The target is a short chain dehydrogenase from Hyphomicrobiales.

Target sequence, possibly a single domain of the protein: MNRSKPDVALVTGASFGIGLATAKALLNAGYRVFGTNRRANFQNLEGITMLPCDVTDEASVTRLVETVLTEAGSIDLLVNNAARNFAPRSQRS

Starting nanobody, numbered sequentially along the chain like the target: QVQLVETGGGLVQPGGSLRLSCTASGFTSSIELMTWYRQAPGKQRELVAVILIRSGVTNYTDSVRGRFTISRDNTKNMVYLQMNSLKPEDTAVYYCNVGDPKSWGQGTQVTVSS

A model of the two together, with the target as the first chain:
């Protein structure tokens, strides 16, 4: 059981549509959920911690990952809904 | 670690149906979410459908809502995407994923001829 650290989900493009719906469903399933859009300012949206990310900017993506790791210690699930070049770092080298 | 195999793609006429299958193996426990993505030629990979395993909650991108159904079978290591009323714009390679950015299968090609 991993009760000492809750499972952490990151959903990119989480402001509306399937991204938002998925983020909310993960919250209801007990995840700590971070979401992104370009204009977020670290606000809480219905339990989702919203972080800014421009997925076309590698520095922004790096900063996003660093922020989530600092805040929550891990990223256990990634749902990549942003329609940009955001690719998992080790997936395709 | 996690291995994903997508099957069930093929060539189909507009208005036709296909059922894709995703088998996940090599995981240690608790697959909590399964997703389908697709990537059309010259386009970026897009999220199509999501199922949360324990609750059964499903979500779809707008362009497939009402036509595609994500489901899973009793074994919990297999997920399906039932695709009905197929259109040429559904032509893509379809991939499943368990929320792990490091684990992707080869995908399965769906071609809907106009």
């Amino acid at each position: 059981m991993n009760r000492s650290k809750p499972d952490v989900a990151l959903v990119t493009g989480a402001s509306f549509g399937i991204g938002l719906a998925t983020a909310k469903a993960l919250l209801n399933a007990g995840y700590r959920v971070f979401g992104t859009n370009r204009r977020a300012n670290f606000q809480n949206l219905e339990g989702i911690t919203m972080l800014p990310c421009d997925v076309t900017d590698e520095a922004s993506v790096t900063r996003l990952v660093e922020t989530v790791l600092t805040e929550a210690g891990s990223i256990d699930l990634l749902v990549n809904n942003a329609a940009r070049n955001f690719a998992p770092r080790s997936q395709r080298s | 670690q996690v291995q994903l195999v997508e099957t069930g793609g093929g060539l189909v006429q507009p208005g036709g149906s296909l059922r894709l299958s995703c088998t996940a193996s090599g995981f240690t426990s608790s697959i909590e979410l399964m997703t389908w993505y697709r990537q059309a030629p010259g386009k970026q990979r897009e999220l199509v459908a999501v199922i949360l395993i324990r609750s059964g909650v499903t979500n779809y991108t707008d362009s497939v809502r009402g036509r595609f159904t994500i489901s899973r079978d009793n074994t919990k290591n297999m997920v399906y995407l039932q695709m009905n009323s197929l259109k040429p714009e559904d032509t893509a390679v379809y991939y499943c994923n368990v929320g792990d950015p490091k684990s992707w299968g080869q995908g399965t090609q769906v071609t809907v001829s106009s």

All structures and binding outcomes here were predicted by computation, and none was measured in an experiment.

The first variant combined N59R in CDR2 with G99Y in CDR3 and was a large predicted loss against the starting design. The binder's Asn59 had rested against Ile18 and Ala21 on a target helix, while the backbone of Gly99 had hydrogen-bonded to that of Leu78 on a target strand. With two much larger side chains in these places, the nanobody had no reliable modelled position on the target. Either could have crowded the interface, but their effects could not be separated. The starting design remained the incumbent.

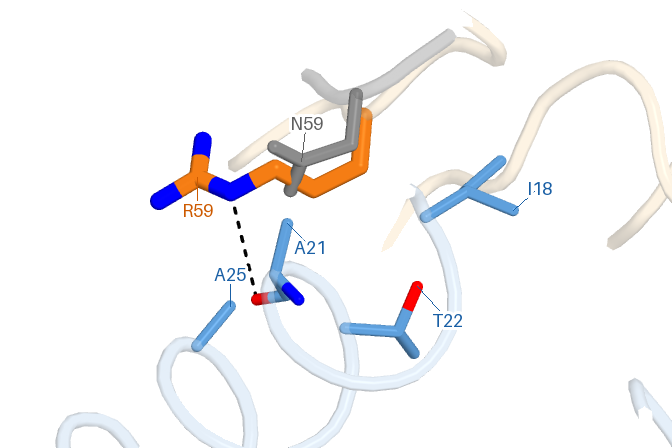
N59R near target Ile18, Ala21, Thr22 and Ala25, with the old side chain in gray, the new one in orange and the target's residues in blue. These views use one predicted model apiece and draw its polar contacts as dashes; the text follows the consensus of the predictions, so the two can differ.

L52K with N59V, both in CDR2, was computed to be strongly unfavorable. The binder's Leu52 had lain against Ala25 and Leu26 of the target helix, and the variant gave no dependable complex. Lysine would bring a charge to that nonpolar patch, a plausible cost, although valine at position 59 may also have contributed.

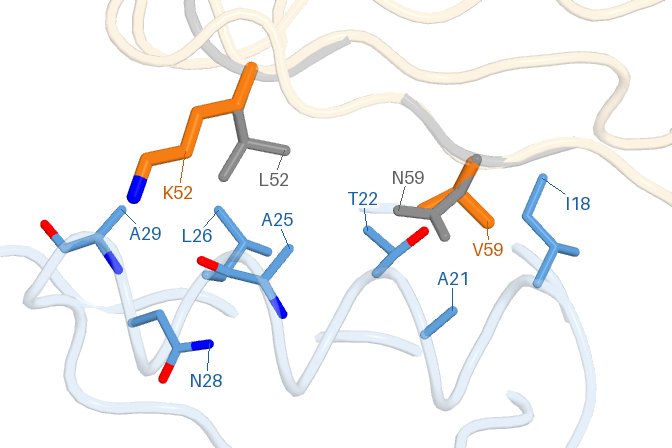
L52K and N59V, laid onto the earlier pose, beside target Ile18, Ala21, Thr22, Ala25 and Leu26.

On its own, E32F in CDR1 was predicted to be severely damaging. The binder's Glu32 had only grazed the target's Tyr31, yet phenylalanine left the binding mode unresolved. So light a contact does not explain so large a loss. One possibility is that a bulky nonpolar ring suited this edge of the site less well than a polar side chain.

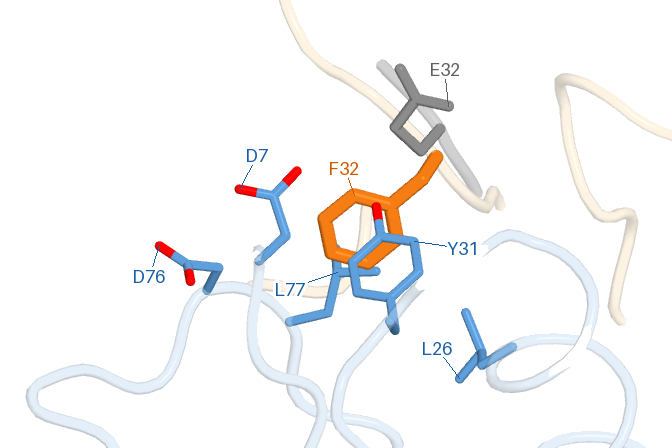
E32F, laid onto the earlier pose, near target Asp7, Tyr31, Asp76 and Leu77.

The CDR3 pair G99M and P101F underperformed the incumbent in silico by a wide margin. Both original residues had engaged the target's Leu78, Gly99 through its backbone and Pro101 through its ring, and no convincing arrangement emerged without them. Glycine and proline have unusual backbone preferences, so replacing both may have reshaped the loop. Neither substitution could be blamed individually.

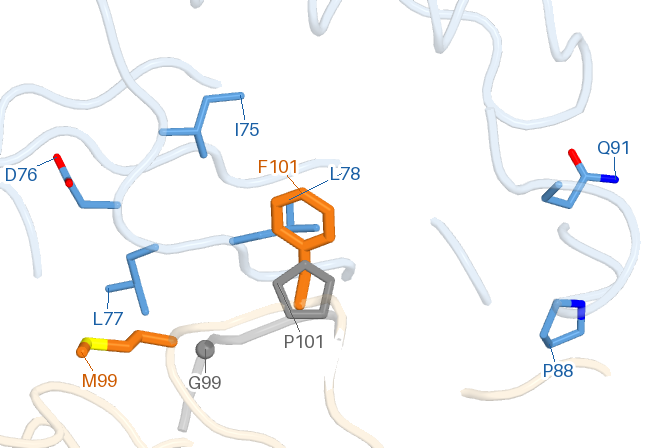
G99M and P101F alongside target Asp76, Leu77, Leu78 and Pro88.

R54K, in CDR2, brought a large predicted loss. The binder's Arg54 had made no consistent contact with the target, so the contacts do not explain why the lysine variant could not be placed reliably. Lysine keeps the positive charge but lacks arginine's flat guanidinium group, with its several hydrogen-bond donors. Charge alone was evidently not enough here.

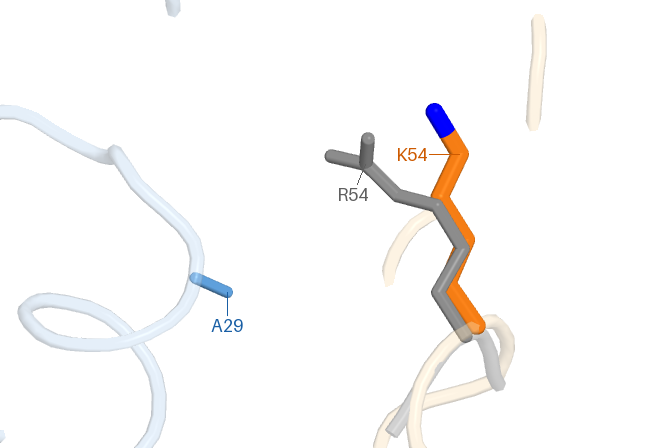
R54K, laid onto the earlier pose, near target Ala29.

Changing neighboring CDR1 residues with E32L and L33R was computed to be highly unfavorable. The binder's Glu32 had brushed the target's Tyr31, and Leu33 had sat against Leu77. No trustworthy complex was obtained. The pair removed a polar group from the edge of the site and put a charge where two leucines had met, and either change could have been costly.

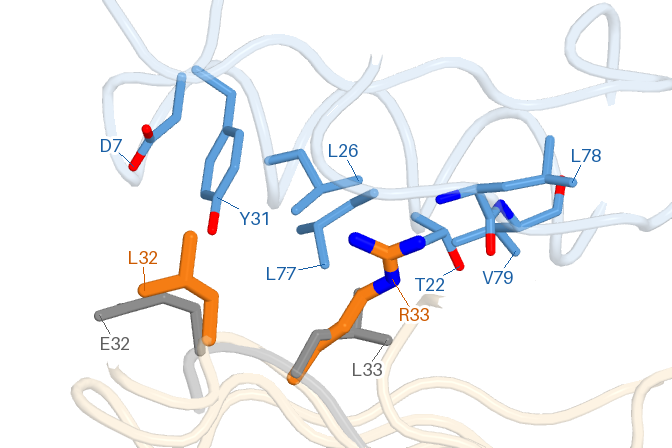
E32L and L33R, laid onto the earlier pose, near target Asp7, Leu26, Tyr31, Leu77 and Val79.

A variant carrying L52I and N59W fell far short of the incumbent in silico. The original residues had covered the target helix, Leu52 at Ala25 and Leu26 and Asn59 at Ile18 and Ala21, whereas the variant's placement was uncertain. Isoleucine retains leucine's size and nonpolar character. Tryptophan was the much more drastic change, and its double ring may have been hard to fit against the helix.

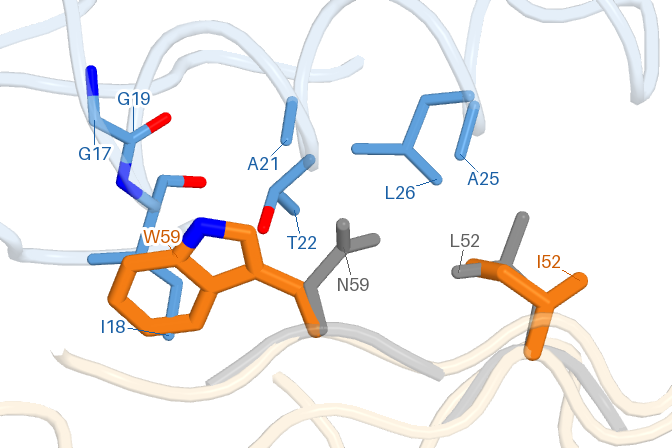
L52I and N59W, laid onto the earlier pose, beside target Ile18, Ala21, Thr22, Ala25 and Leu26.

L33A together with the CDR3 substitution K102S was predicted to be very damaging. The binder's Leu33 had touched the target's Leu77, while Lys102 had no regular partner, and the variant yielded no well-defined complex. Alanine's lone methyl group probably could not replace the nonpolar contact of leucine, though a contribution from serine could not be excluded.

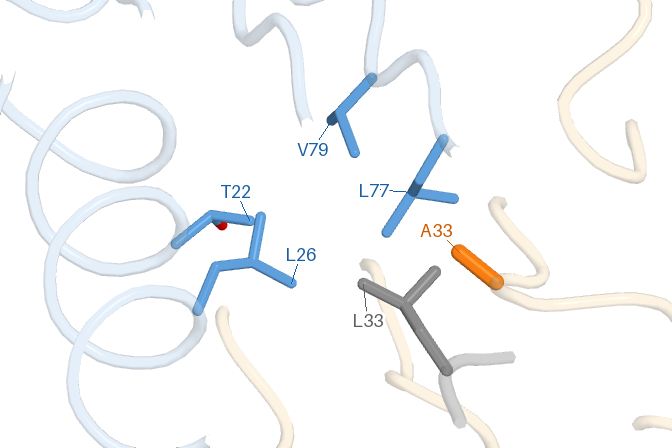
L33A facing target Thr22, Leu26, Leu77 and Val79.

Pairing I53T in CDR2 with K102S was also a heavy predicted loss. Neither Ile53 nor Lys102 of the binder had held a persistent target contact, so the interface offers no direct explanation for the lack of a reliable binding mode. An effect on the nanobody's own loops is conceivable.

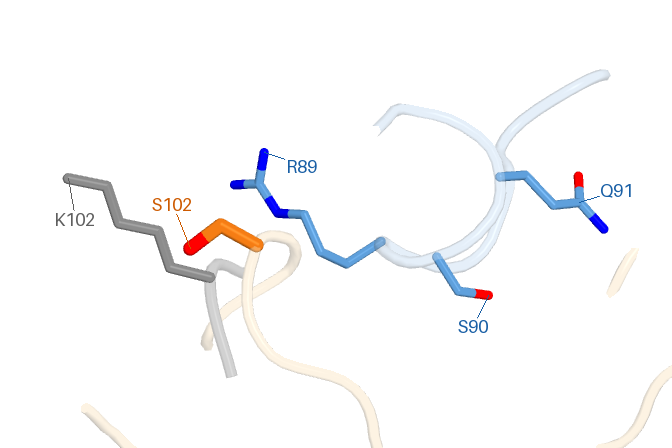
K102S near target Arg89, Ser90 and Gln91.

G99D with K102S was computed to be unfavorable, though less drastically. The binder's Asp99 lay against the target's Leu77 and no longer made the backbone hydrogen bond to Leu78, while Ser102, like the lysine, found no lasting partner. Framework Leu47 also lost its contact with the target's Val79. A carboxylate beside a leucine is a poor chemical match and may have been part of the cost. Because this variant could still be placed on the target, K102S did not by itself always abolish the modelled complex.

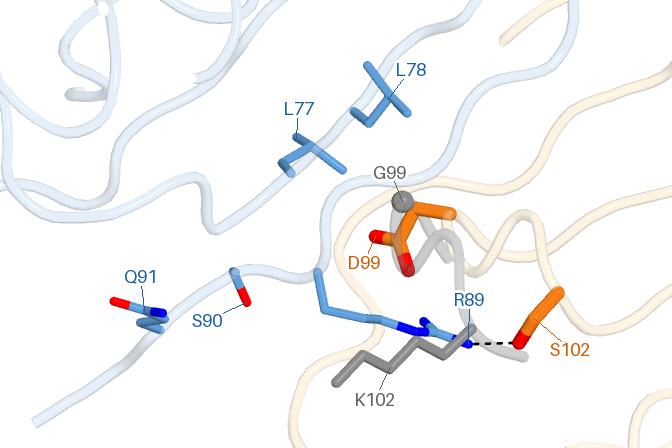
G99D and K102S with target Leu77, Leu78, Arg89, Ser90 and Gln91.

The single substitution R54N underperformed in silico. Neither arginine nor asparagine at this binder position kept a stable hold on the target, so the contacts again left the result unexplained. Neutral asparagine cost less than positive lysine had, which argued against charge being all that mattered. The starting design was still the incumbent.

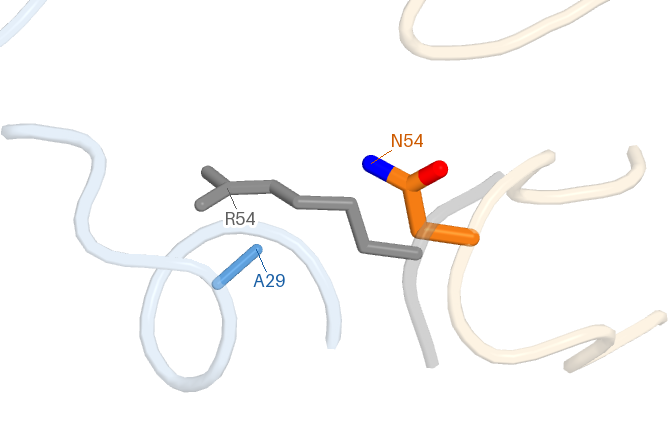
R54N close to target Ala29.

L52I, this time alone, was predicted to be advantageous, and the variant became the incumbent. The binder's Ile52 covered the target's Ala25 and Leu26 just as leucine had. The new contacts appeared nearby, with Arg54 settling against the target's Tyr31 and Val57 against Ala25. Isoleucine branches closer to the backbone, which may have seated CDR2 more snugly on the helix. The result also pointed to tryptophan, alone or in combination, as the problem in the earlier L52I and N59W pair.

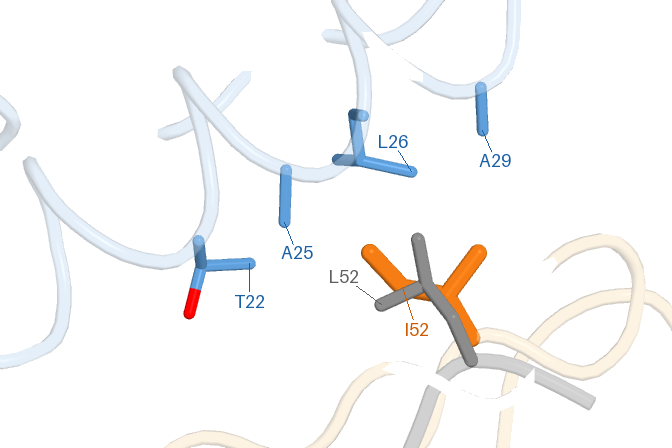
L52I against target Thr22, Ala25, Leu26 and Ala29.

Adding E32D and N59P to that design gave a predicted gain. In the incumbent, the binder's Glu32 had hydrogen-bonded to the target's Tyr31 and touched Leu77. The shorter Asp32 kept the hydrogen bond and leaned on Tyr31 instead, although it lay near the like charge of the target's Asp7. Asn59 had by then reached only Ala21, whereas Pro59 met both Ala21 and Thr22, suggesting that a compact ring fitted this part of the helix. The binder's Leu33 also gained contacts with Leu26 and Val79. The credit could not be divided between the two substitutions, and both were carried forward with L52I.

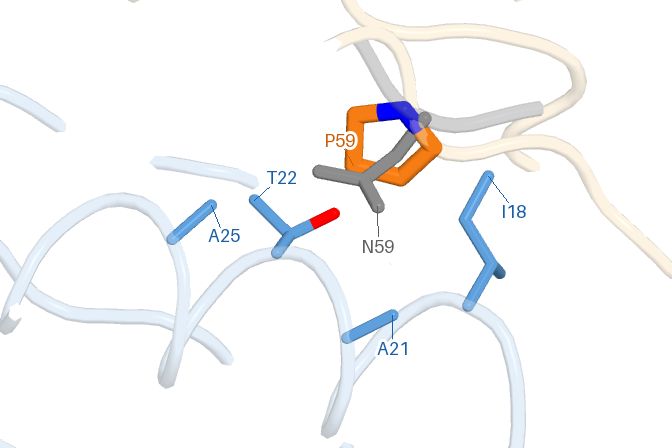
N59P beside target Ile18, Ala21, Thr22 and Ala25.

I52F with P59Q was computed to be strongly unfavorable against the new incumbent. The binder's Ile52 and Pro59 had together covered Ala21, Thr22, Ala25 and Leu26, but the nanobody now moved to another surface of the target. There Phe52 contacted Phe42, Leu51, Thr67 and Glu71, while Gln59 touched Phe42 and hydrogen-bonded to Thr67. The larger side chains may not have fitted the original site, and their new partners did not make up for leaving it.

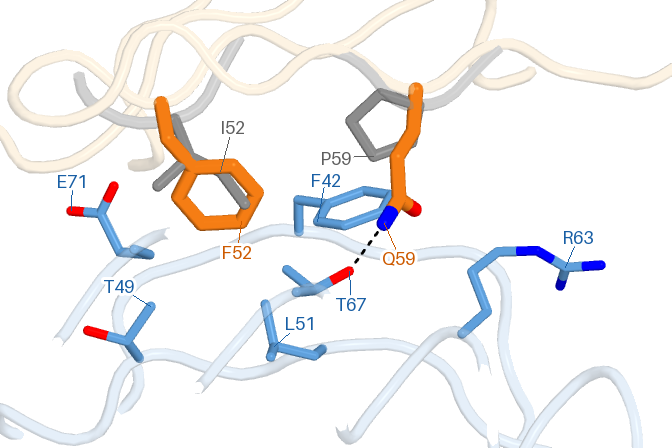
I52F and P59Q, with the old binder laid onto the new pose, near target Phe42, Leu51, Thr67 and Glu71.

Combining I52Y with R54G was predicted to be severely damaging, and the binding mode again shifted. The binder's Tyr52 left Ala25 and Leu26 to hydrogen-bond with Thr22 and lie against Thr22 and Val79. In the incumbent, Arg54 had formed a salt bridge with the target's Asp7, hydrogen-bonded to the backbone of Ala29 and rested on Ala29 and Tyr31. Gly54 retained none of this. Both the loss of that anchor and the aromatic bulk at position 52 were plausible causes.

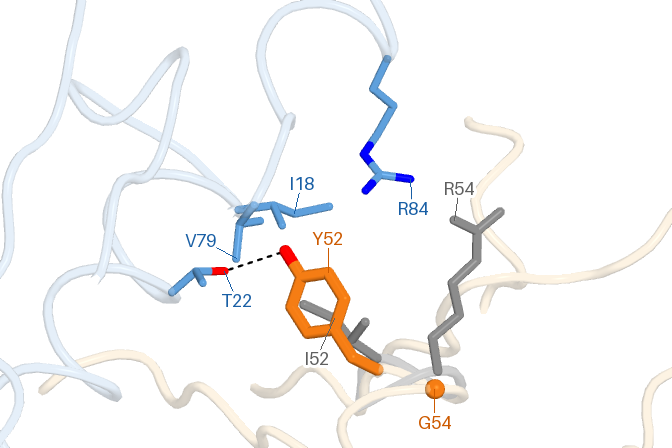
I52Y and R54G, with the old binder laid onto the new pose, near target Ile18, Thr22, Val79 and Arg84.

S55N in CDR2 with G99M in CDR3 outperformed the incumbent in silico, and both were kept. The binder's Ser55 had lacked a consistent partner, but Asn55 hydrogen-bonded to the backbone of the target's Ala25 and touched Ala29. Met99 gave up glycine's backbone bond to Leu78 and lay against Leu77, as Asp99 had, but with a nonpolar side chain better matched to leucine. Arg54 exchanged its hydrogen bond to Ala29 for one to Tyr31, while Asp32 stopped leaning on Tyr31 and Leu33 lost Leu26. Either substitution might have driven the gain. Methionine was evidently acceptable at position 99 in this setting, with Pro101 left intact.

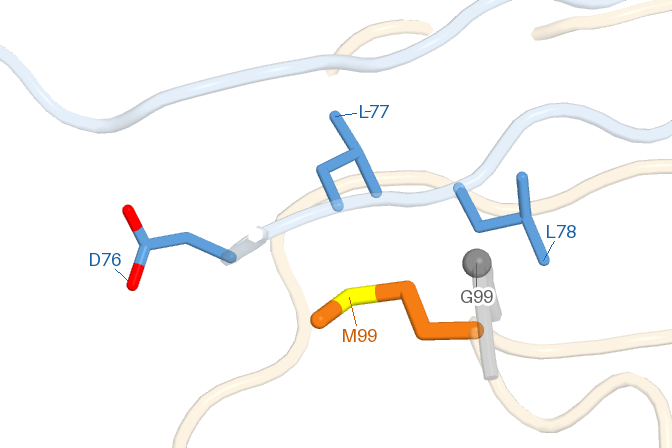
G99M alongside target Asp76, Leu77 and Leu78.

L33W with P59I produced a large predicted loss. The binder's Leu33 had fitted against the target's Leu77 and Val79, and Pro59 against Ala21 and Thr22, but the variant could not be positioned with any certainty. Both replacements were nonpolar, so size or shape was the likelier difficulty, and neither was tested alone.

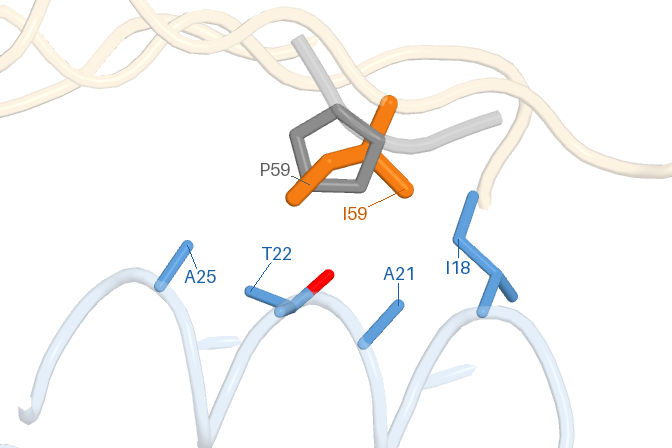
P59I next to target Ile18, Ala21, Thr22 and Ala25.

The best design overall carried E32D, L52I, S55N, N59P and G99M. It far outperformed the starting nanobody in silico, and its interface was predicted with confidence.

Its sequence was: QVQLVETGGGLVQPGGSLRLSCTASGFTSSIDLMTWYRQAPGKQRELVAVIIIRNGVTPYTDSVRGRFTISRDNTKNMVYLQMNSLKPEDTAVYYCNVMDPKSWGQGTQVTVSS

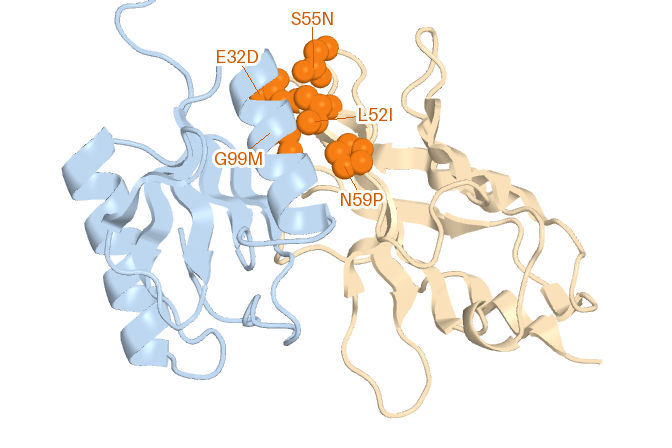
The whole final complex, with the target in pale blue, the binder in pale orange and the side chains that differ from the start as orange spheres.

For this target, the predictions favored modestly sized, mostly nonpolar side chains along the helix from Ile18 to Ala29. The binder's Ile52 on Ala25 and Leu26 was the only gain traced to a single substitution. Pro59 covered Ala21 and Thr22, supported by Val50 on Thr22, Val57 on Ala25, and framework Leu47 and Thr61 on Ile18. On the target strand, the favored design placed the nonpolar Leu33 against Leu77 and Val79, Met99 against Leu77 and Pro101 against Leu78, while framework Tyr37 hydrogen-bonded to the backbone of Asn80.

At the edge of the site, the predictions favored polar side chains: Arg54 pairing with the target's Asp7 and Tyr31, Asp32 hydrogen-bonding to Tyr31, and Asn55 reaching the backbone of Ala25. The clearest things to avoid were phenylalanine at binder position 32 and lysine or asparagine in place of Arg54, each a predicted loss on its own. With less certainty, because the substitutions came in pairs, the predictions also disfavored aromatic rings or charges at positions 33, 52, 59 and 99, shrinking Leu33, and replacing Pro101.